The target is an adhesin from the bacterial family Pseudonocardiaceae, and the sequence used here may be just one domain of the protein. The binder is a nanobody, numbered sequentially along its chain rather than by an antibody scheme.

Target sequence: MIDIDTTAARAIDELTTATGVGRQGGLRITCPDHSTDRDFELSIQPHPEVDDVVVVRDDVRVFLDPRAARALTGKVLDVRRRHAGRIHFGVYPQA

Starting nanobody: QVQLVESGGGLVQPGRSLRLSCAASGYSISYTNVAWYRQAPGKQRELVASIDFYDEINYADSVKGRFTISRDNGKNTVYLQMNSLKPEDTAVYYCNVGSGSYWGQGTQVTVSS

Modelled complex:
């Protein structure tokens, strides 16, 4: 299962608060059908979709469609950088 | 509950402009994928324009330079400005939010001389 770094968890909390999606909301990560295992789409949503895997860390939620859940097993979600107030996420191997 | 309400479609002559709107409620359009798709009779639905989580914009080649997608986070609304309309732009246009999670009911655009 994906691990969520503390910095990424804080960033997700900031985004869910800023968008007002509520306590059940989170960051959704999907792997589109026509893309490779390395092209992920992100969204902040008020709830998971049917069949999403839900990962909880420090009261924040990450929702993964089944393809993303498989592709991100053994990975860590982290913040790659902050630029001009934008948060950029990255996915890295566990150490 | 999530609702997407599309408007701005209609019948226009070639060379004219239309502006489509997609007002969202119950779902923030910030920090998500937003897109316009279209489907002409007898054809597959195709992507027209999109804005992703990081505000990167993509257009179909057939509309580049003529159409502009934008979003107004304060009004929670996505727009498609369509200039220099052609008969081949005739289609039902659909708003899409959340990487395929939510769809509007569509608005008809007809370009006919």
């Amino acid at each position: 299962m994906i691990d969520i770094d503390t910095t990424a968890a804080r960033a997700i909390d900031e985004l869910t608060t800023a968008t007002g999606v509520g306590r059940q909301g989170g960051l959704r990560i999907t792997c589109p059908d026509h893309s490779t295992d390395r092209d992920f789409e992100l969204s902040i949503q008020p709830h998971p979709e049917v069949d999403d895997v839900v990962v909880v860390r420090d009261d924040v939620r990450v929702f993964l469609d089944p393809r993303a859940a498989r592709a991100l097993t053994g990975k860590v979600l982290d913040v790659r950088r902050r630029h001009a107030g934008r948060i950029h996420f990255g996915v890295y191997p566990q150490a | 509950q999530v609702q997407l309400v599309e408007s701005g479609g209609g019948l226009v002559q070639p060379g004219r402009s239309l502006r489509l709107s997609c007002a969202a409620s119950g779902y923030s359009i910030s920090y998500t994928n937003v897109a316009w798709y279209r489907q002409a009779p007898g054809k597959q639905r195709e992507l027209v324009a999109s804005i992703d989580f990081y505000d990167e914009i993509n257009y179909a080649d057939s509309v580049k330079g003529r159409f502009t997608i934008s979003r107004d986070n304060g009004k929670n609304t996505v727009y498609l400005q369509m200039n220099s309309l052609k008969p081949e732009d005739t289609a039902v246009y659909y708003c899409n939010v959340g990487s395929g999670s939510y769809w509007g009911q569509g608005t008809q655009v007809t370009v006919s001389s």

The site centres on the target's strand from Glu41 to Gln45 and the loop after it, out to Glu49. Around it lie helical residues Leu15 and Thr19, and strand segments from Leu27 to Thr30 and from Arg86 to Phe89. Every structure and binding outcome here comes from prediction, and none has been measured. Each design adds a mutation to the template, meaning the best nanobody so far.

## Arginine at 27

Would you expect Y27R, in CDR1, to loosen the nanobody's hold on the target? Yes, the predicted hold loosens sharply.

Tyr27 rests against the target's Gln45 and Pro46, whereas the arginine design yields no reliable complex. A flexible, charged chain is probably a poor substitute for a flat ring beside proline.

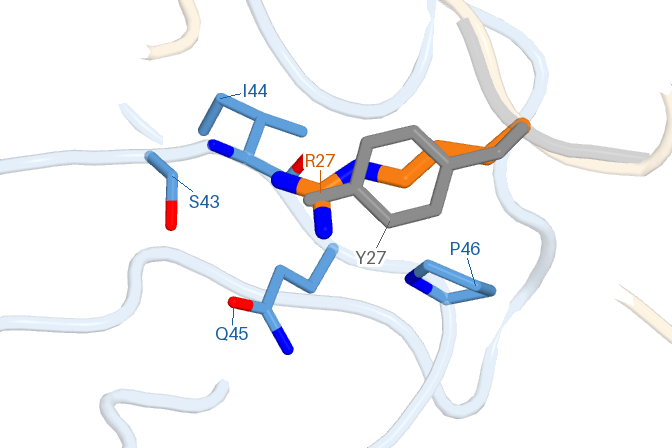
Y27R laid onto the earlier design's pose near target Ser43, Ile44, Gln45 and Pro46, with the old side chain gray, the new one orange and target residues blue. Throughout, dashed lines are the polar contacts of just the one model drawn; the text goes by what most predictions agree on, which may be fewer bonds.

## Alanine at 34

If the nanobody carried V34A, at the end of CDR1, would binding get stronger? Yes, it is predicted to strengthen, and this design becomes the template.

Neither valine nor alanine keeps contact with the target. Elsewhere, the nanobody's Gly98 gains a backbone hydrogen bond to target Arg28, and its Ser99 settles against target Thr30. The smaller side chain may let CDR3 sit differently, apparently outweighing the new closeness of like charges, framework Arg71 and target Arg86.

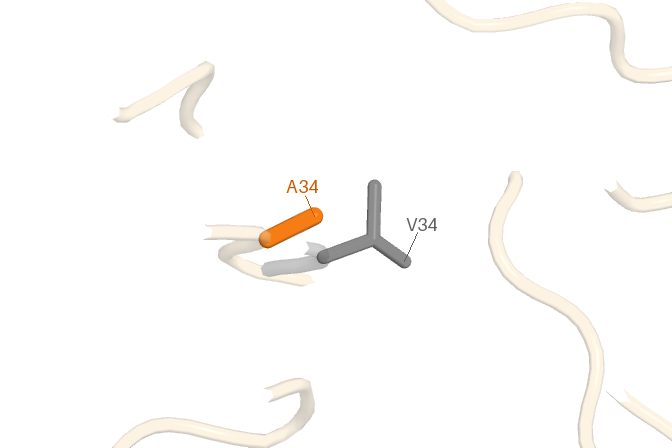
V34A, with no target residue near enough to draw.

## Methionine at 101

Does S101M, in CDR3, compromise binding? Yes, predicted binding is badly compromised.

In the template, Ser101 hydrogen-bonds to the target's Arg28, Gln45 and Glu49. Methionine merely leans on Glu49, and the nanobody's Ser28 and Phe53 lose contacts too. A greasy chain seems ill suited to this polar cluster.

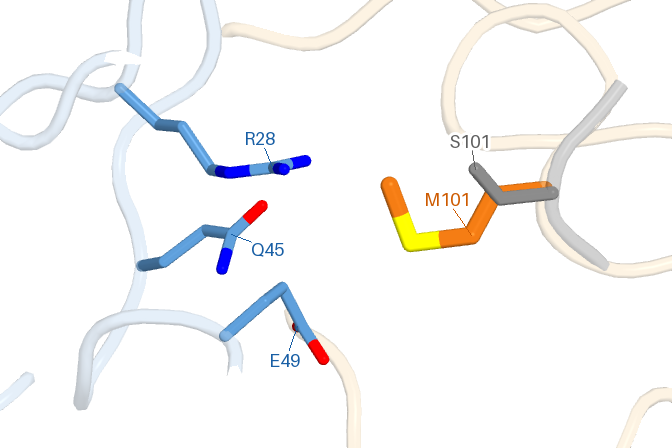
S101M near target Arg28, Gln45 and Glu49, with the old binder laid onto the new pose.

## Asparagine at 56

What consequence does E56N, in CDR2, have for binding? Modelled binding becomes stronger, so the template now carries both V34A and E56N.

Neither residue touches the target consistently, and the only contact change is that the nanobody's Phe53 leaves target Ser43. Removing a negative charge might help against an acidic protein, but the contacts don't explain the gain.

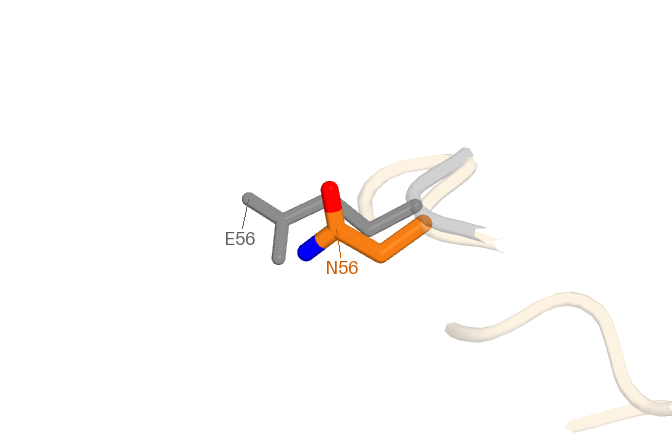
E56N, with no target residue within drawing range.

## Tyrosine at 98

Is G98Y, in CDR3, an improvement or a regression over the template? It is a large regression in predicted binding.

Gly98 hydrogen-bonds to target Arg28 through its backbone, while tyrosine only grazes Arg28, Ser43 and Gln45. The nanobody's Asn33 and Ser99 also lose contacts, which new ones from Tyr27, Thr32 and Tyr102 fail to offset. The ring probably prevents the close approach that glycine allows.

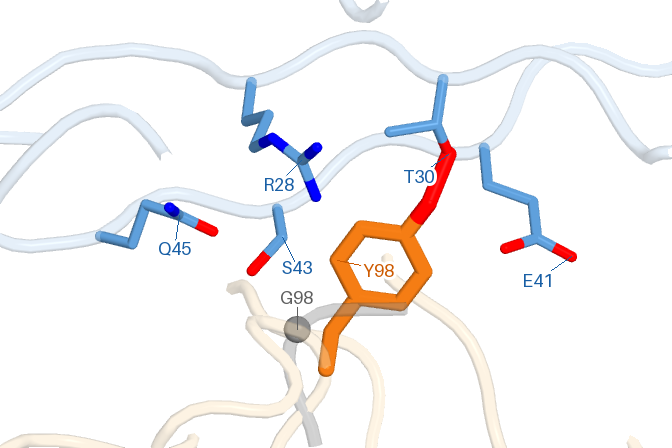
G98Y beside target Arg28, Thr30, Glu41, Ser43 and Gln45.

## Tyrosine at 53

What should F53Y, in CDR2, do to complex formation? Complex formation is predicted to be strongly disfavoured.

Phe53 lies against the target's Leu42 and Phe89, with a backbone hydrogen bond to Arg86. Tyrosine keeps that bond and the Leu42 contact, and adds a bond to the Ile87 backbone, but packs against Arg86 instead of Phe89. The nanobody's Asn33 also loses its backbone pairing with Leu42. The added hydroxyl seems to pull the ring from its hydrophobic seat.

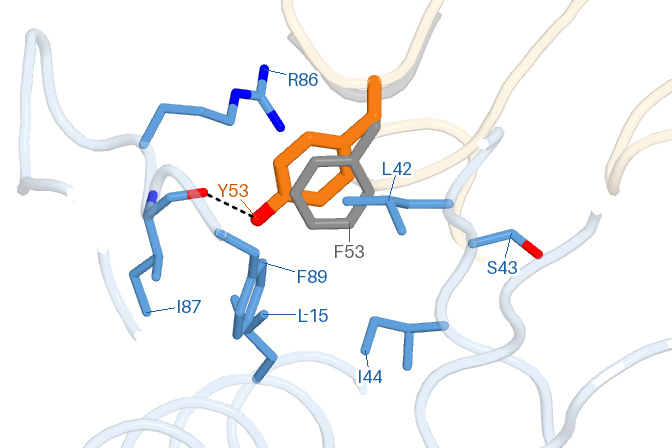
F53Y among target Leu15, Leu42, Ser43, Ile44, Arg86, Ile87 and Phe89.

## Phenylalanine at 27

Would you expect Y27F to loosen the hold? Yes, the modelled hold is far looser.

Phenylalanine still covers the target's Gln45 and Pro46, but lacks the hydrogen bond that Tyr27 makes to the Ile44 backbone in this template. The nanobody's Gly98 also lets go of target Arg28. Together with the arginine result, this suggests that the position needs both ring and hydroxyl.

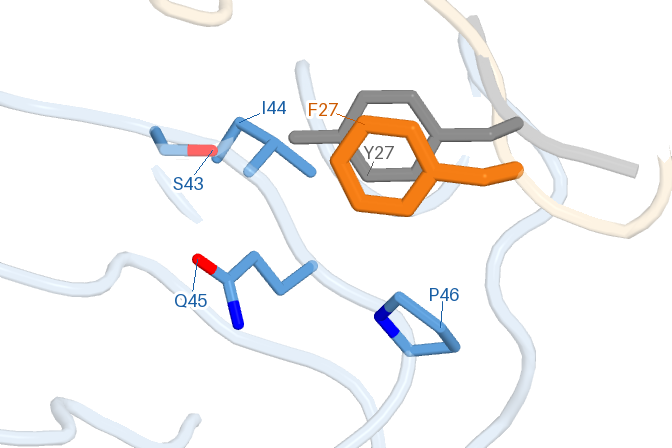
Y27F beside target Ser43, Ile44, Gln45 and Pro46.

## Methionine at 31

If CDR1 carried Y31M, would binding get stronger? No, it is predicted to weaken greatly instead.

Tyr31 nestles against the target's Leu15, Thr19 and Ile44, and pairs backbone to backbone with Ile44. With methionine, no dependable binding arrangement emerges. Being hydrophobic is apparently not enough, and the patch may need a broad, rigid ring.

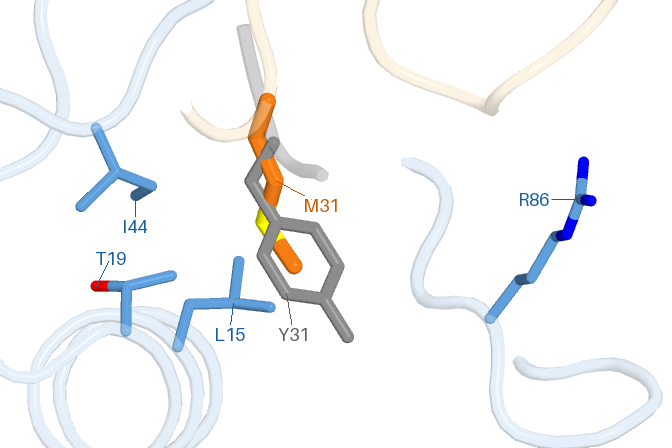
Y31M near target Leu15, Thr19, Ile44 and Arg86.

## Leucine at 30

Does S30L, also in CDR1, compromise binding? No, predicted binding stays about the same, and the template keeps its serine.

Ser30 only brushes target Arg86, and leucine finds no lasting partner. This side chain seems to lie at the rim, where extra bulk neither earns nor costs much.

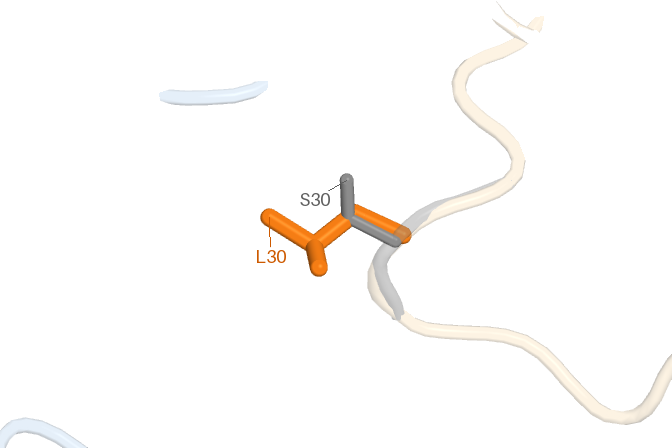
S30L, with no target residue close enough to show.

## Glycine at 31

What consequence does Y31G have for binding? Computed binding becomes much weaker.

Glycine removes the ring that covers the target's Leu15, Thr19 and Ile44, and the complex can no longer be placed with confidence. Its backbone could in principle still pair with Ile44, so, as with methionine, the missing ring is the likely problem.

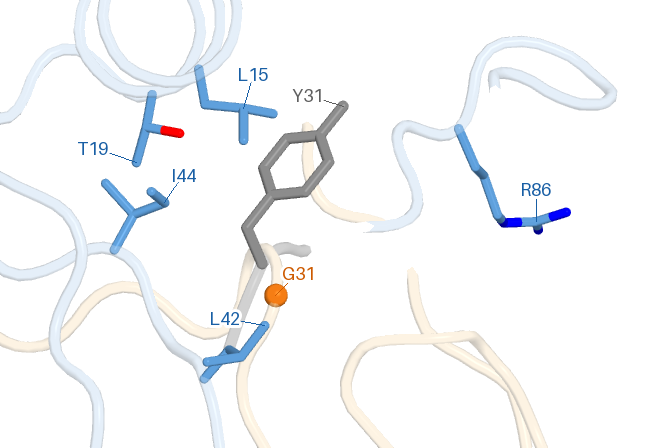
Y31G near target Leu15, Thr19, Leu42, Ile44 and Arg86.

## Isoleucine at 54

Is the CDR2 mutation Y54I an improvement or a regression? By prediction, it is a steep regression.

Tyr54 packs against the target's Leu42 and His88 and hydrogen-bonds to the Phe89 backbone. The isoleucine design has no convincing docked structure. A short, branched side chain offers neither an aromatic face nor a hydroxyl, and either loss could matter.

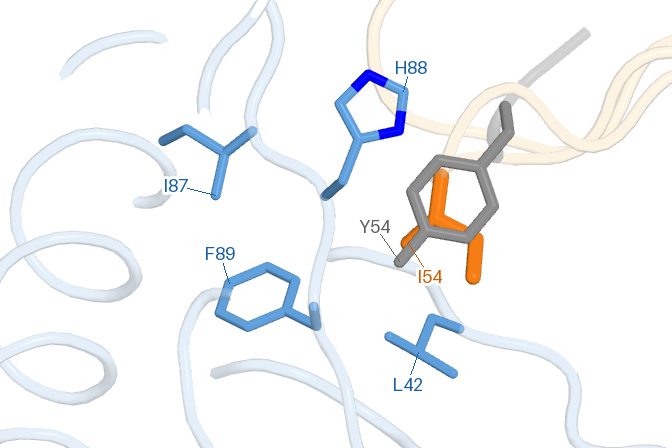
Y54I near target Leu42, Ile87, His88 and Phe89.

## Tyrosine at 101

How should S101Y affect complex formation? The prediction is heavily against the complex.

Tyrosine has a hydroxyl, like serine, yet it only rests on target Glu49, without serine's bonds to Arg28, Gln45 and Glu49. The nanobody's Asn33, Gly98 and Ser99 lose contacts as well. The ring probably carries the hydroxyl too far out and displaces the loop.

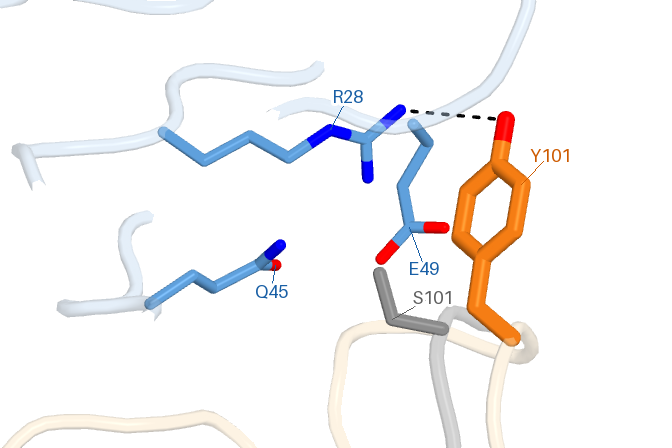
S101Y beside target Arg28, Gln45 and Glu49.

## Serine at 33

Would you expect N33S, in CDR1, to loosen the hold? Yes, it loosens considerably in the model.

Asn33 lies against target Glu41 and pairs its backbone with Leu42, while serine barely reaches Leu42. The nanobody's Gly98 and Ser99 also lose their contacts with target Arg28 and Thr30. Asparagine's longer side chain may help hold both loops in place.

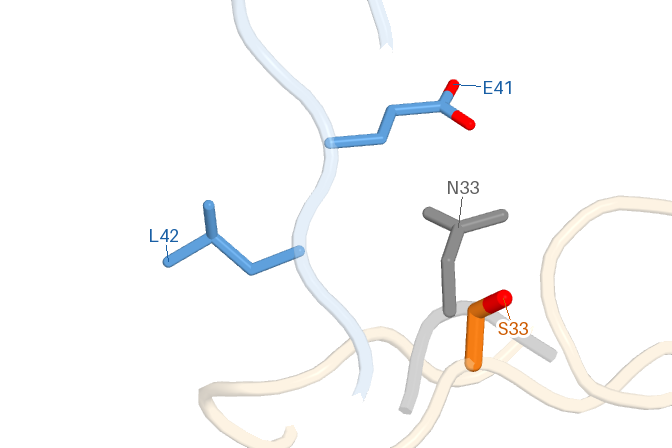
N33S beside target Glu41 and Leu42.

## Valine at 34

If the template carried A34V, restoring the original residue, would binding get stronger? No, it is expected to weaken markedly.

Position 34 again makes no steady target contact, but the nanobody loses the backbone bonds from Asn33 to target Leu42 and from Gly98 to target Arg28. Alanine therefore still matters with Asn56 present, probably by shaping the neighbouring loops.

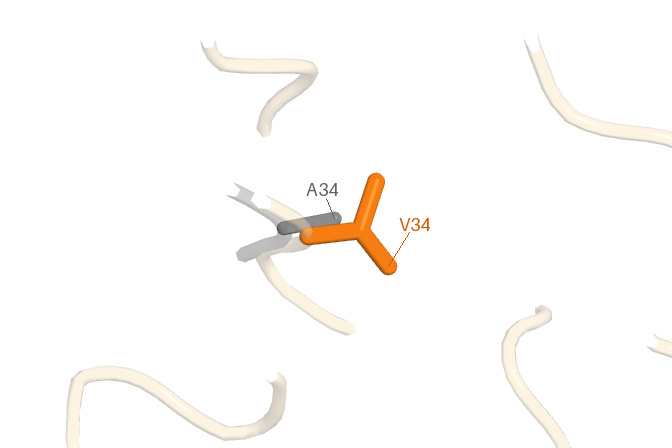
A34V, with no target residue near enough to appear.

## Asparagine at 101

Does S101N compromise binding? Yes, the predicted loss is severe.

Serine's network with the target's Arg28, Gln45 and Glu49 gives way to a complex too uncertain to interpret. Asparagine is polar and only modestly larger, so this result, alongside methionine and tyrosine, suggests that size and geometry matter as well as polarity.

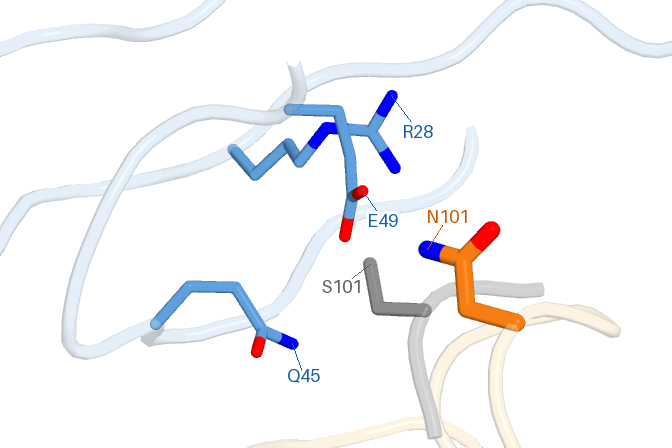
S101N near target Arg28, Gln45 and Glu49.

## Glycine at 55

What consequence does D55G, in CDR2, have for binding? Essentially none is predicted, and the template retains aspartate.

Asp55 forms a salt bridge with target Arg86. Glycine gives it up, and the nanobody's Phe53 loses its backbone bond to the same arginine. These contacts may be worth little, or glycine's ease in a turn may compensate for them.

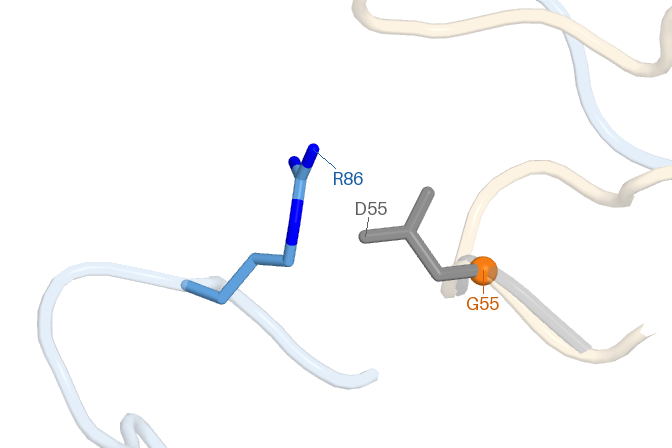
D55G beside target Arg86.

## Isoleucine at 55

Is D55I an improvement or a regression over the template? It is a major regression in modelled binding.

The aspartate that pairs with target Arg86 is gone, and no trustworthy complex forms. Since glycine does without that salt bridge, its loss alone is an unlikely explanation. More plausibly, a bulky, branched side chain strains the CDR2 turn that presents Phe53 and Tyr54.

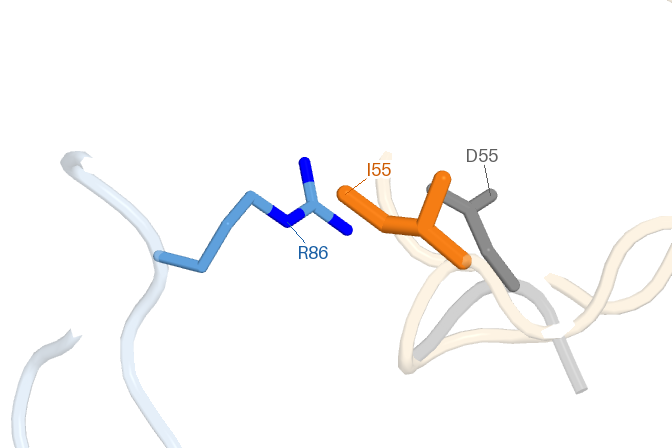
D55I near target Arg86.

## What this target wants

The best design carries V34A and E56N. Its predicted binding is far better than the starting nanobody's, although the modelled interface is only moderately confident.

Final nanobody: QVQLVESGGGLVQPGRSLRLSCAASGYSISYTNAAWYRQAPGKQRELVASIDFYDNINYADSVKGRFTISRDNGKNTVYLQMNSLKPEDTAVYYCNVGSGSYWGQGTQVTVSS

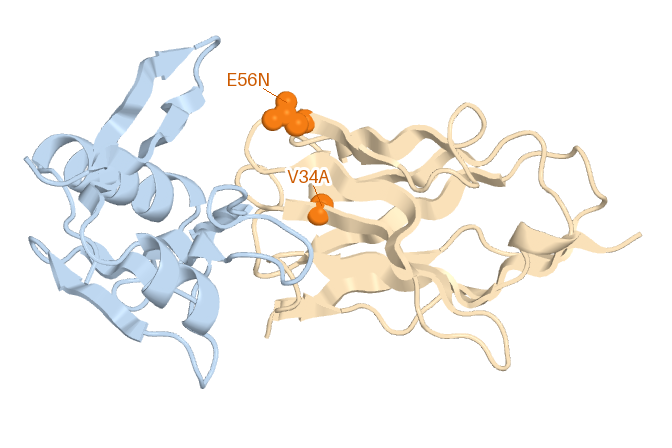
The whole final complex, with the target pale blue, the binder pale orange and the side chains that differ from the start as orange spheres.

The predictions favour an interface built on the nanobody's aromatic residues: Tyr27 over target Gln45 and Pro46 with its bond to the Ile44 backbone, Tyr31 on Leu15, Thr19 and Ile44, Phe53 on Leu42 and Phe89, and Tyr54 beside Leu42 and His88. The exact ring matters, with tyrosine preferred at 27 and phenylalanine at 53.

They also favour compact residues where the backbones approach or the target turns polar. The nanobody's Asn33 pairs with target Leu42, Gly98 reaches Arg28, and Ser101 fits among Arg28, Gln45 and Glu49. Just outside the contact surface, alanine is preferred over valine at 34 and asparagine over glutamate at 56.

Position 30 tolerates leucine and position 55 tolerates glycine. The changes to avoid, on these predictions, are replacing the aromatic anchors, shortening Asn33, enlarging Gly98 or Ser101, and putting a bulky, branched residue such as isoleucine at 55.